Side-chain changes in a minibinder against a gamma-butyrobetaine hydroxylase-like domain

An exposed beta strand poses two chemical problems for a binder. Its backbone amides and carbonyls give up their water readily only for well-aligned hydrogen-bond partners, and the mixture of greasy and charged side chains around them has to be accommodated at the same time. The site considered here, on the gamma-butyrobetaine hydroxylase-like N-terminal domain-containing protein of Sutterella wadsworthensis, presented two such stretches of backbone.

Target sequence: MKVPVQVLVHQKTRTLELIYQNNARAVFPFEFLRVFSPSAEVQGHSPDEAVLQVGKAEVGLKGVEPVGQYALRLLYDDGHDSGVYSWDYFEKLDHERDVLWQKYLEELEKVGASRDPHDPRNAPFVTKNRPPHGGCGHA

Starting binder, 64 residues: MILRFFFDLDDEGNEFIFDVDLDVDDEDSEEEFFYIPVEAGGKTFVFDIYIKGNSIEIEVEELN

Modelled complex:
Amino acid sequence: MKVPVQVLVHQKTRTLELIYQNNARAVFPFEFLRVFSPSAEVQGHSPDEAVLQVGKAEVGLKGVEPVGQYALRLLYDDGHDSGVYSWDYFEKLDHERDVLWQKYLEELEKVGASRDPHDPRNAPFVTKNRPPHGGCGHA
Amino acid sequence: MILRFFFDLDDEGNEFIFDVDLDVDDEDSEEEFFYIPVEAGGKTFVFDIYIKGNSIEIEVEELN
């Protein structure tokens, strides 16, 4: 298990960067992390229960919370705050990033949804059991 | 065990650094607030940092 020594939250580029003792770096867009949140609300208990995340291209990160010494909880400005990312999960995401992202884009195209938060085609895929948390209107 | 957070606010070298001691149980910690004004490009930005337990939240305001 590689544990980072520094966490960089890049608000303008909307990326999270982890820096390790050997100066290795892993960089993740906030959108990517949001789409692949390990929360049960996203992943479910099996692949058949996973919920396709749509319209997350502009999602922001408004908070971070270390969980013990082994994970980071990410708080997003769309109200999603239940994802706890272990350091091992960050490694998995970094290793599998391109494959995961390509499959996600293919799934969006297949169902006619998009990454654009303002795309009206996303309406059927916004889950009714996942209300925005404390948002200020149309976020 | 210390985890260092860097909040890179504008990609122009304006950063806020926060160290979290992962060996400390923060459930009894009081709320902490930081008000950090940053001058960049002739504008004033204010970063409100709110810490409660192990949670770190940031809000950004442009004053002009």

All structures and all shifts in binding described here came from computation, and none was checked by experiment.

In the starting model, the binder's first strand ran along the target, with binder R4, F6 and D8 making backbone hydrogen bonds to target V5, V7, V9 and Q11. Between them, binder L3, F5 and F7 lay against a largely hydrophobic surface that included target V7, V9, V64, P66, L72 and W87. In the binder's fifth strand, I56 and I58 paired with the backbone of target V64 and K62, respectively. Each step made one change to the parent sequence, meaning the best design up to that point, and was judged against it.

Step 1, L9D, was predicted to impair binding. Binder L9 sat in the loop after the first strand and only grazed target Q11 and K12, while the aspartate variant could not be placed reliably on the target. So little contact hardly explains the loss, although replacing a hydrophobic group with a carboxylate may have unsettled an already acidic loop.

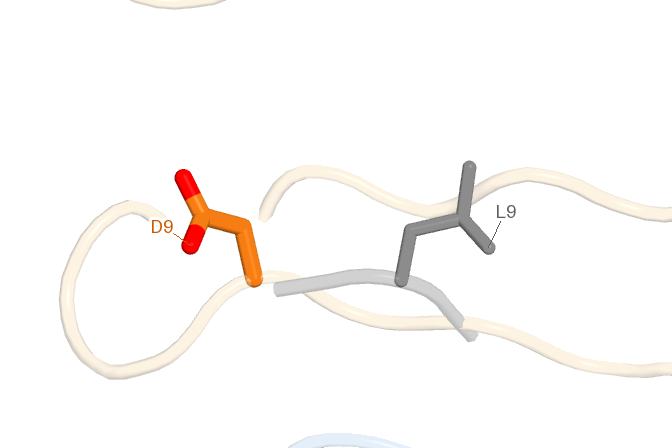
L9D is shown with the variant laid onto the earlier design's pose, the old side chain gray and the new one orange, with no target residue (blue in these close-ups) near enough to draw. In every panel, a dashed line is a polar contact in that particular model; the text follows the consensus of the predictions, so the two can differ.

In step 2, N54D left predicted binding about the same. The loop asparagine had brushed target V64, E65 and P66, and the aspartate kept no consistent contact. The neighboring strand shifted, so that binder I58 replaced I56 as the partner of target V64, binder S55 left target E65, and binder E57 came near that same glutamate. The fifth strand apparently had more than one comparable way to lie, and the parent sequence was retained.

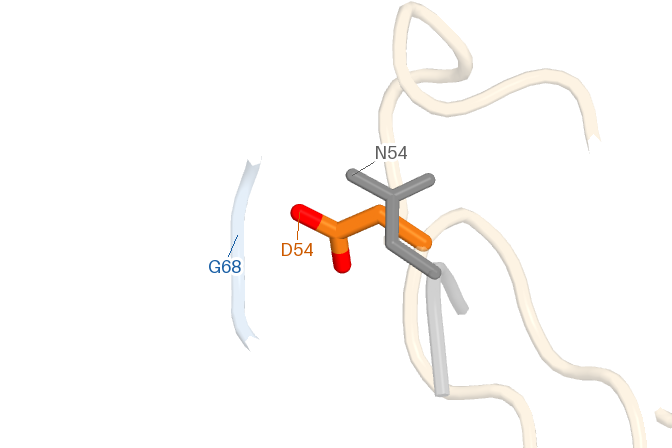
N54D is shown near target G68, with the old binder laid onto the new pose.

Step 3 introduced I56T in the fifth strand, which was predicted to improve binding greatly and was carried forward. The isoleucine had rested on target V64 and hydrogen-bonded to its backbone, whereas threonine only skimmed target V64, E65 and P66. Binder I58 also lost its backbone bond to target K62. In exchange, binder S55 went from packing against target E65 to hydrogen-bonding with it, and binder E57 settled against E65 despite their like charges. A smaller, more polar residue may have let the strand seat itself differently, but these contacts do not account for the size of the gain.

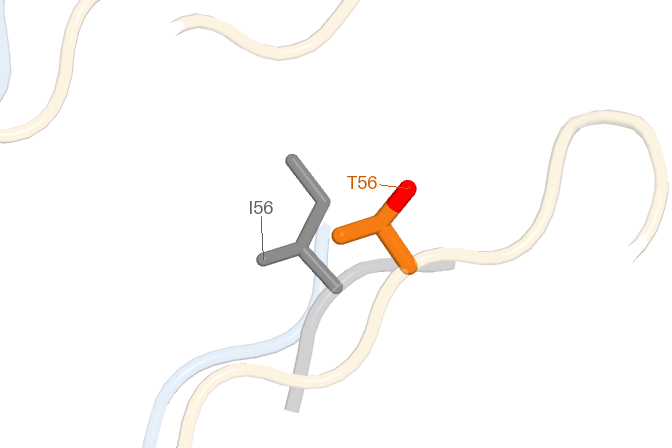
I56T is shown with the old binder laid onto the new pose and no target residue close enough to draw.

With E59K, in step 4, predicted binding was essentially unchanged, and the glutamate stayed. Both residues lay against target L75 from the fifth strand. Since reversing the charge mattered so little, the contact probably depended on the methylene groups that the two side chains share.

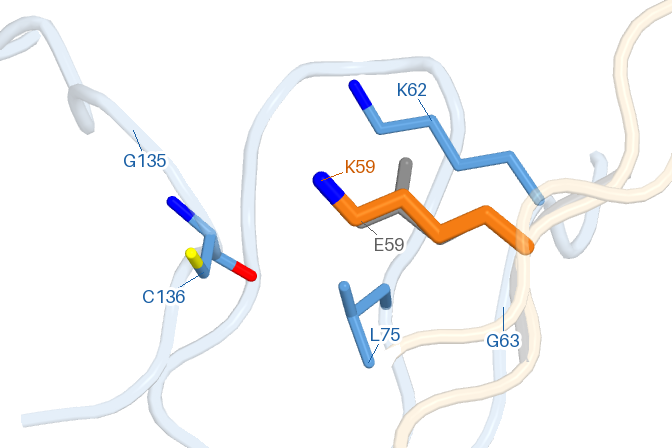
E59K is shown with target K62, G63, L75, G135 and C136.

Step 5, L3H, was predicted to impair binding severely. Binder L3 had nestled among target P4, V5, Q6, V7 and W87, and with histidine no dependable arrangement of the complex emerged. An imidazole is flat and polar, and presumably made a poor substitute for a branched hydrocarbon in this mostly nonpolar spot.

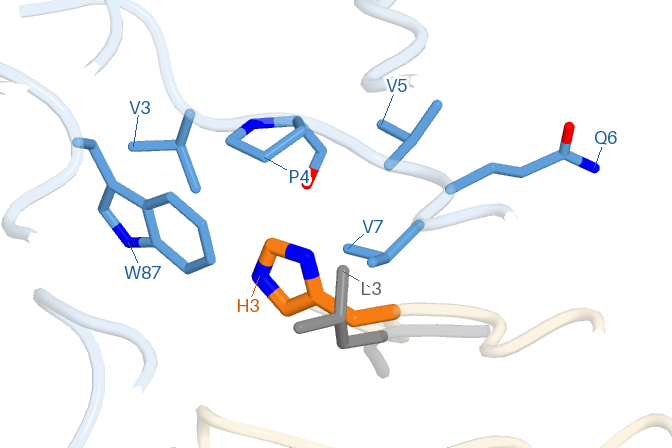
L3H is shown among target V3, P4, V5, Q6, V7 and W87.

A large predicted impairment followed F7I in step 6. The phenylalanine, in the binder's first strand, had covered target V9, and the isoleucine variant's position on the target was uncertain. Hydrophobic character alone was evidently insufficient. The ring's reach and broad face may have been needed against the target, within the binder's own core, or both.

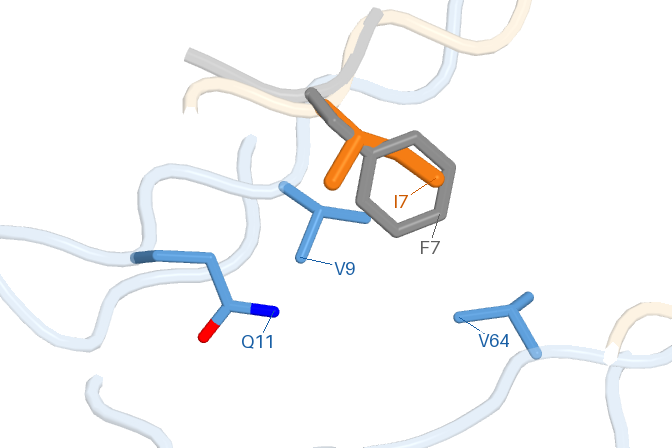
F7I is shown beside target V9, Q11 and V64.

In step 7, L9S was predicted to impair binding sharply. The leucine had made only a glancing contact with target Q11, yet the serine variant yielded no trustworthy complex. Serine is uncharged, so charge could not be the common explanation for this result and that of L9D. Loss of the leucine's own packing seemed more likely.

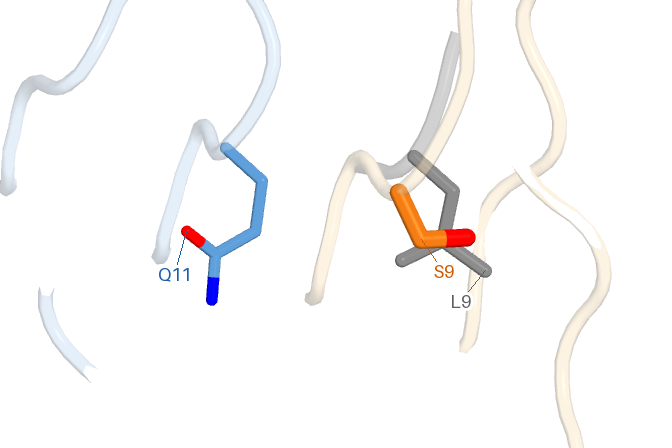
L9S is shown next to target Q11.

Step 8, E57L, was predicted to improve binding and entered the parent sequence. This fifth-strand glutamate had formed a salt bridge with target R73, but had also pressed against the negatively charged target E65. Leucine gave up the salt bridge, stayed in contact with E65 and added packing against target L75. Relief of the repulsion, together with the new hydrophobic contact, probably outweighed the lost ion pair, which is often worth little on a hydrated surface.

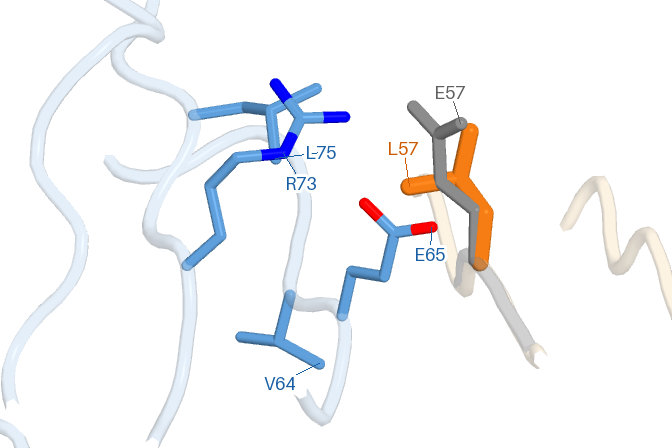
E57L is shown with target V64, E65, R73 and L75.

L3F, in step 9, was predicted to impair binding heavily. Where leucine had engaged target P4 through V7 as well as W87, phenylalanine reached only target V3 and W87. Binder R4 lost its backbone bond to target V5, and binder L22 its backbone bond to target Q69, although binder M1 picked up a contact with Q69. The ring appeared too bulky to sit where the leucine had, loosening the end of the strand pairing.

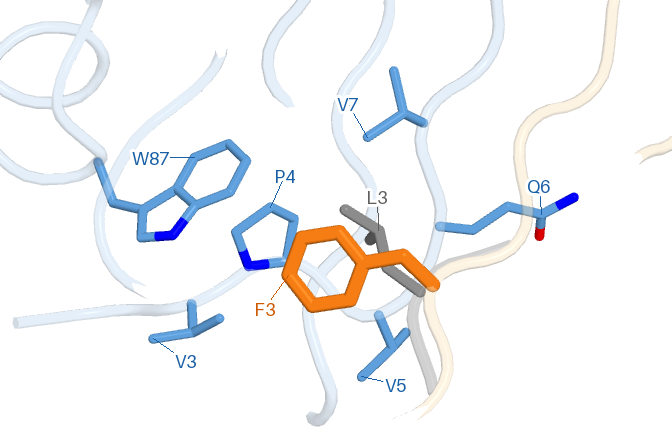
L3F is shown among target V3, P4, V5, Q6, V7 and W87.

Step 10 tried L3Y, and the predicted impairment was again large. Tyrosine likewise traded the leucine's contacts for packing against target V3 and W87. It added a hydrogen bond to W87, while the bond between binder S55 and target E65 disappeared. With histidine, phenylalanine and tyrosine all faring badly despite their different polarities, this part of the target seemed to select for aliphatic shape.

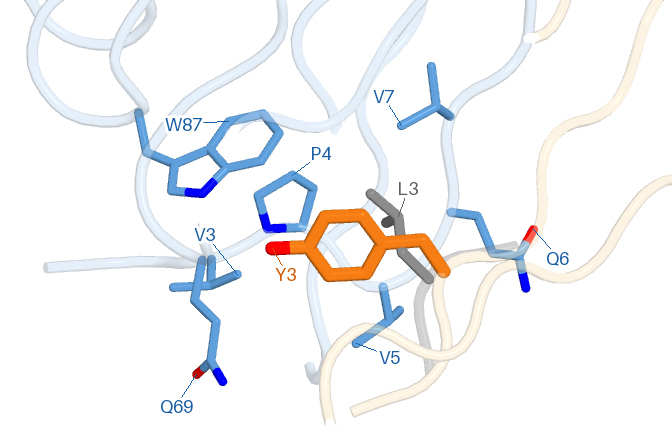
L3Y is shown with target V3, P4, V5, Q6, V7, Q69 and W87.

In step 11, L9N was predicted to impair binding greatly. Leucine had lightly touched target Q11, and asparagine lightly touched Q11 and K12, so the interface offered no clear reason. Because asparagine is fairly close to leucine in size, the result suggested that nonpolar character mattered here, perhaps for holding the binder's loop in shape.

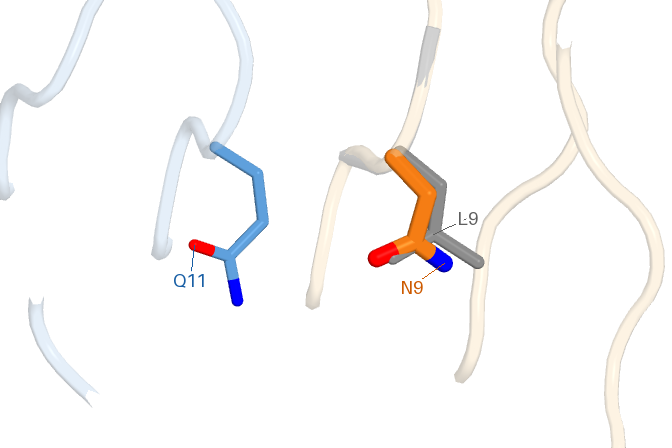
L9N is shown beside target Q11.

Step 12 made the first-strand change F6I, which was predicted to improve binding and was kept. Phenylalanine had lain across target Q6 and L8. Isoleucine retained only the L8 contact, along with both backbone bonds to target V7 and V9. The gain thus came without any added contact, possibly because a beta-branched residue favors the extended backbone needed for pairing and fits neatly against a leucine on the adjacent strand.

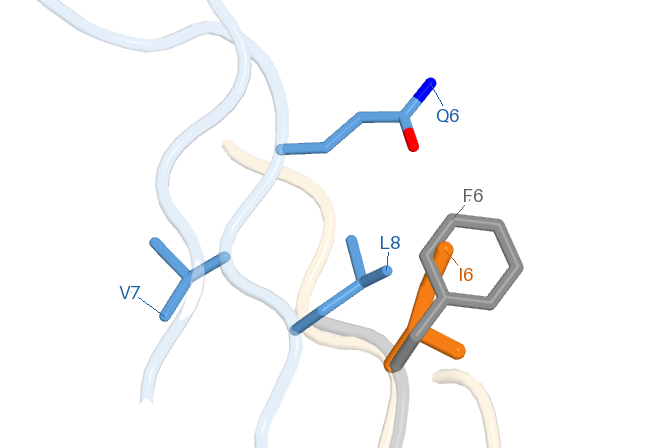
F6I is shown against target Q6, V7 and L8.

I6W, in step 13, was predicted to impair binding by a wide margin. Tryptophan preserved the backbone bonds to target V7 and V9 and the packing against target L8, so the contacts did not distinguish the two. The order of isoleucine, then phenylalanine, then tryptophan was consistent with a preference for a compact side chain at this position.

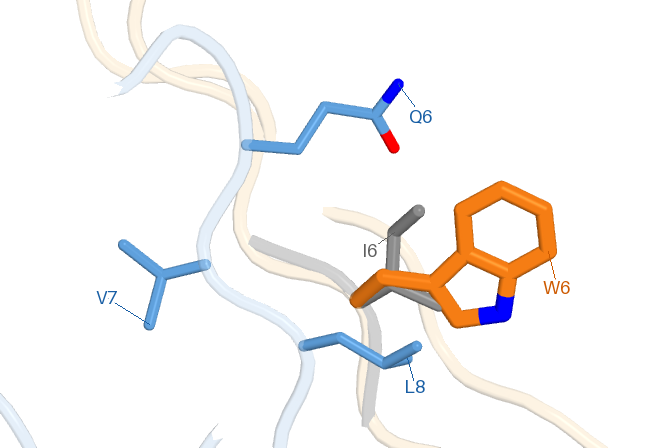
I6W is shown against target Q6, V7 and L8.

Step 14, D8H, had no appreciable effect on predicted binding and was not adopted. At the end of the binder's first strand, aspartate had both touched and hydrogen-bonded to target H10. Histidine lost that hydrogen bond but lay against target L8 as well as H10, and the backbone bonds to target V9 and Q11 persisted. The side-chain effects may have canceled, or the backbone may have done most of the work.

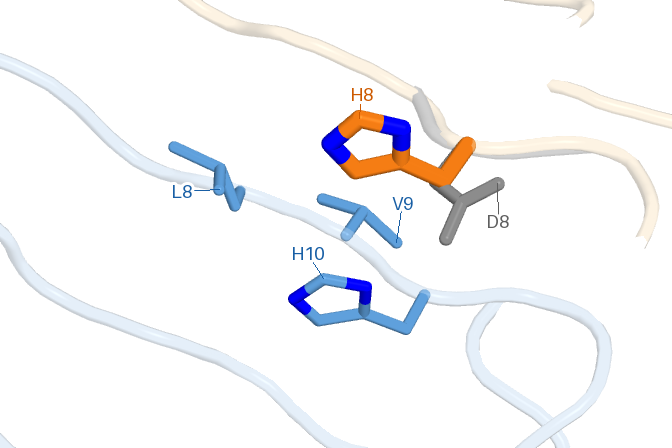
D8H is shown with target L8, V9 and H10.

In step 15, I58V was predicted to impair binding. In this parent sequence, binder I58 paired with the backbone of target V64 and also packed against that residue. Valine held the hydrogen bonding but lost the packing. As both residues are beta-branched and suit a strand, the likeliest cause was the reach lost with a single carbon.

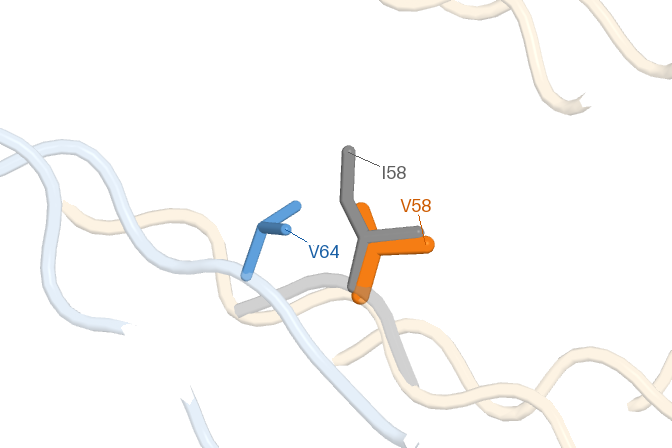
I58V is shown beside target V64.

Step 16 brought L9Y and a strong predicted impairment of binding. Leucine had been at the very margin of target Q11 and K12, whereas tyrosine made fuller contact with Q11, and binder D11 gained a salt bridge to target K12. These additions do not explain a loss. They fit the idea that position 9 mattered mainly to the binder's own structure, where a large ring may have served no better than the small polar groups.

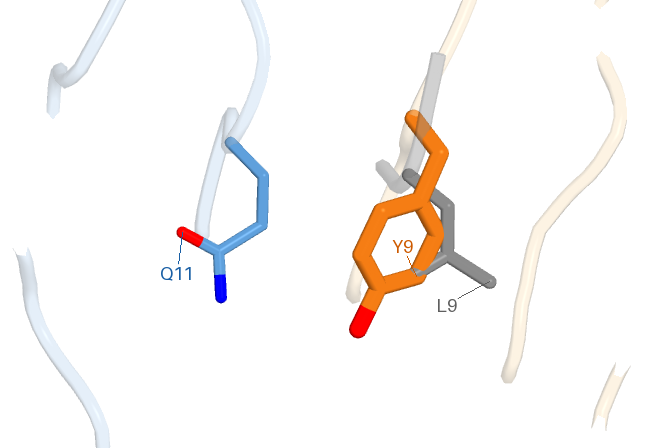
L9Y is shown next to target Q11.

Step 17 applied E59K to a parent sequence that now carried L57 and I6, and predicted binding stayed about level. Glutamate and lysine each made only faint contact with target K62, G63 and L75. The side chain was probably too peripheral for its charge to count, and E59 remained.

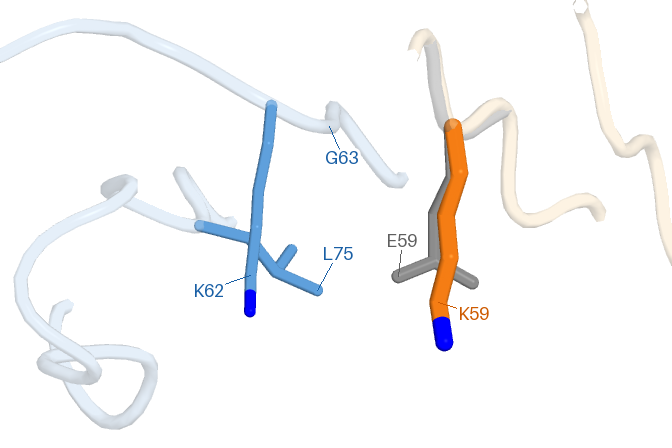
E59K is shown with target K62, G63 and L75.

D10S, in step 18, was predicted to impair binding. This loop aspartate had just reached target K12, and serine made no lasting contact, although binder L9 now leaned on target Q11. The change may have removed a loose attraction to the lysine or altered the turn, since aspartate often stabilizes tight loops.

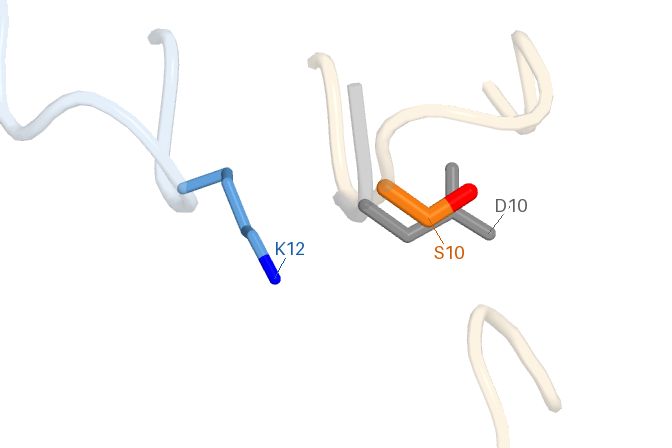
D10S is shown near target K12.

The best design overall was the one from step 12, carrying F6I/I56T/E57L, and it was predicted to bind far better than the starting sequence.

Its sequence: MILRFIFDLDDEGNEFIFDVDLDVDDEDSEEEFFYIPVEAGGKTFVFDIYIKGNSTLIEVEELN

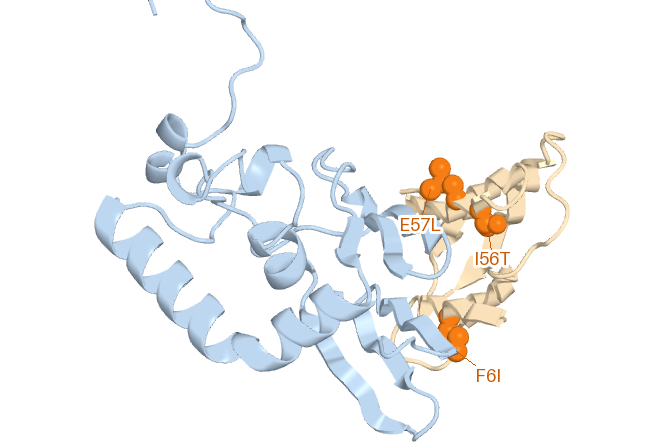
The whole final complex is shown with the target pale blue, the binder pale orange and the side chains that differ from the start as orange spheres.

Taken together, the predictions favored a binder that paired with both stretches of target backbone. In the confidently modeled final complex, binder R4, I6 and D8 bonded to target V5, V7, V9 and Q11, while binder I58 and V60 bonded to target V64 and K62, a register two residues along from the start. Binder F5 lay against target V7, V64, P66 and L72, and binder L22 and D23 held target Q69, although those three positions were never varied.

Along the first strand, the predictions favored leucine at binder position 3 beside target W87, a compact isoleucine at 6 against target L8, and phenylalanine at 7 over target V9. In and around the fifth strand they favored threonine over isoleucine at 56, leucine at 57 against target L75, and the full length of isoleucine at 58. The loop did best with leucine at 9 and aspartate at 10, little as either touched the target, while positions 8, 54 and 59 tolerated the changes tried. The choices to avoid, by these predictions, were rings at 3, tryptophan at 6, isoleucine at 7, small polar residues or tyrosine at 9, a shorter side chain at 58, and an acidic residue at 57 facing target E65.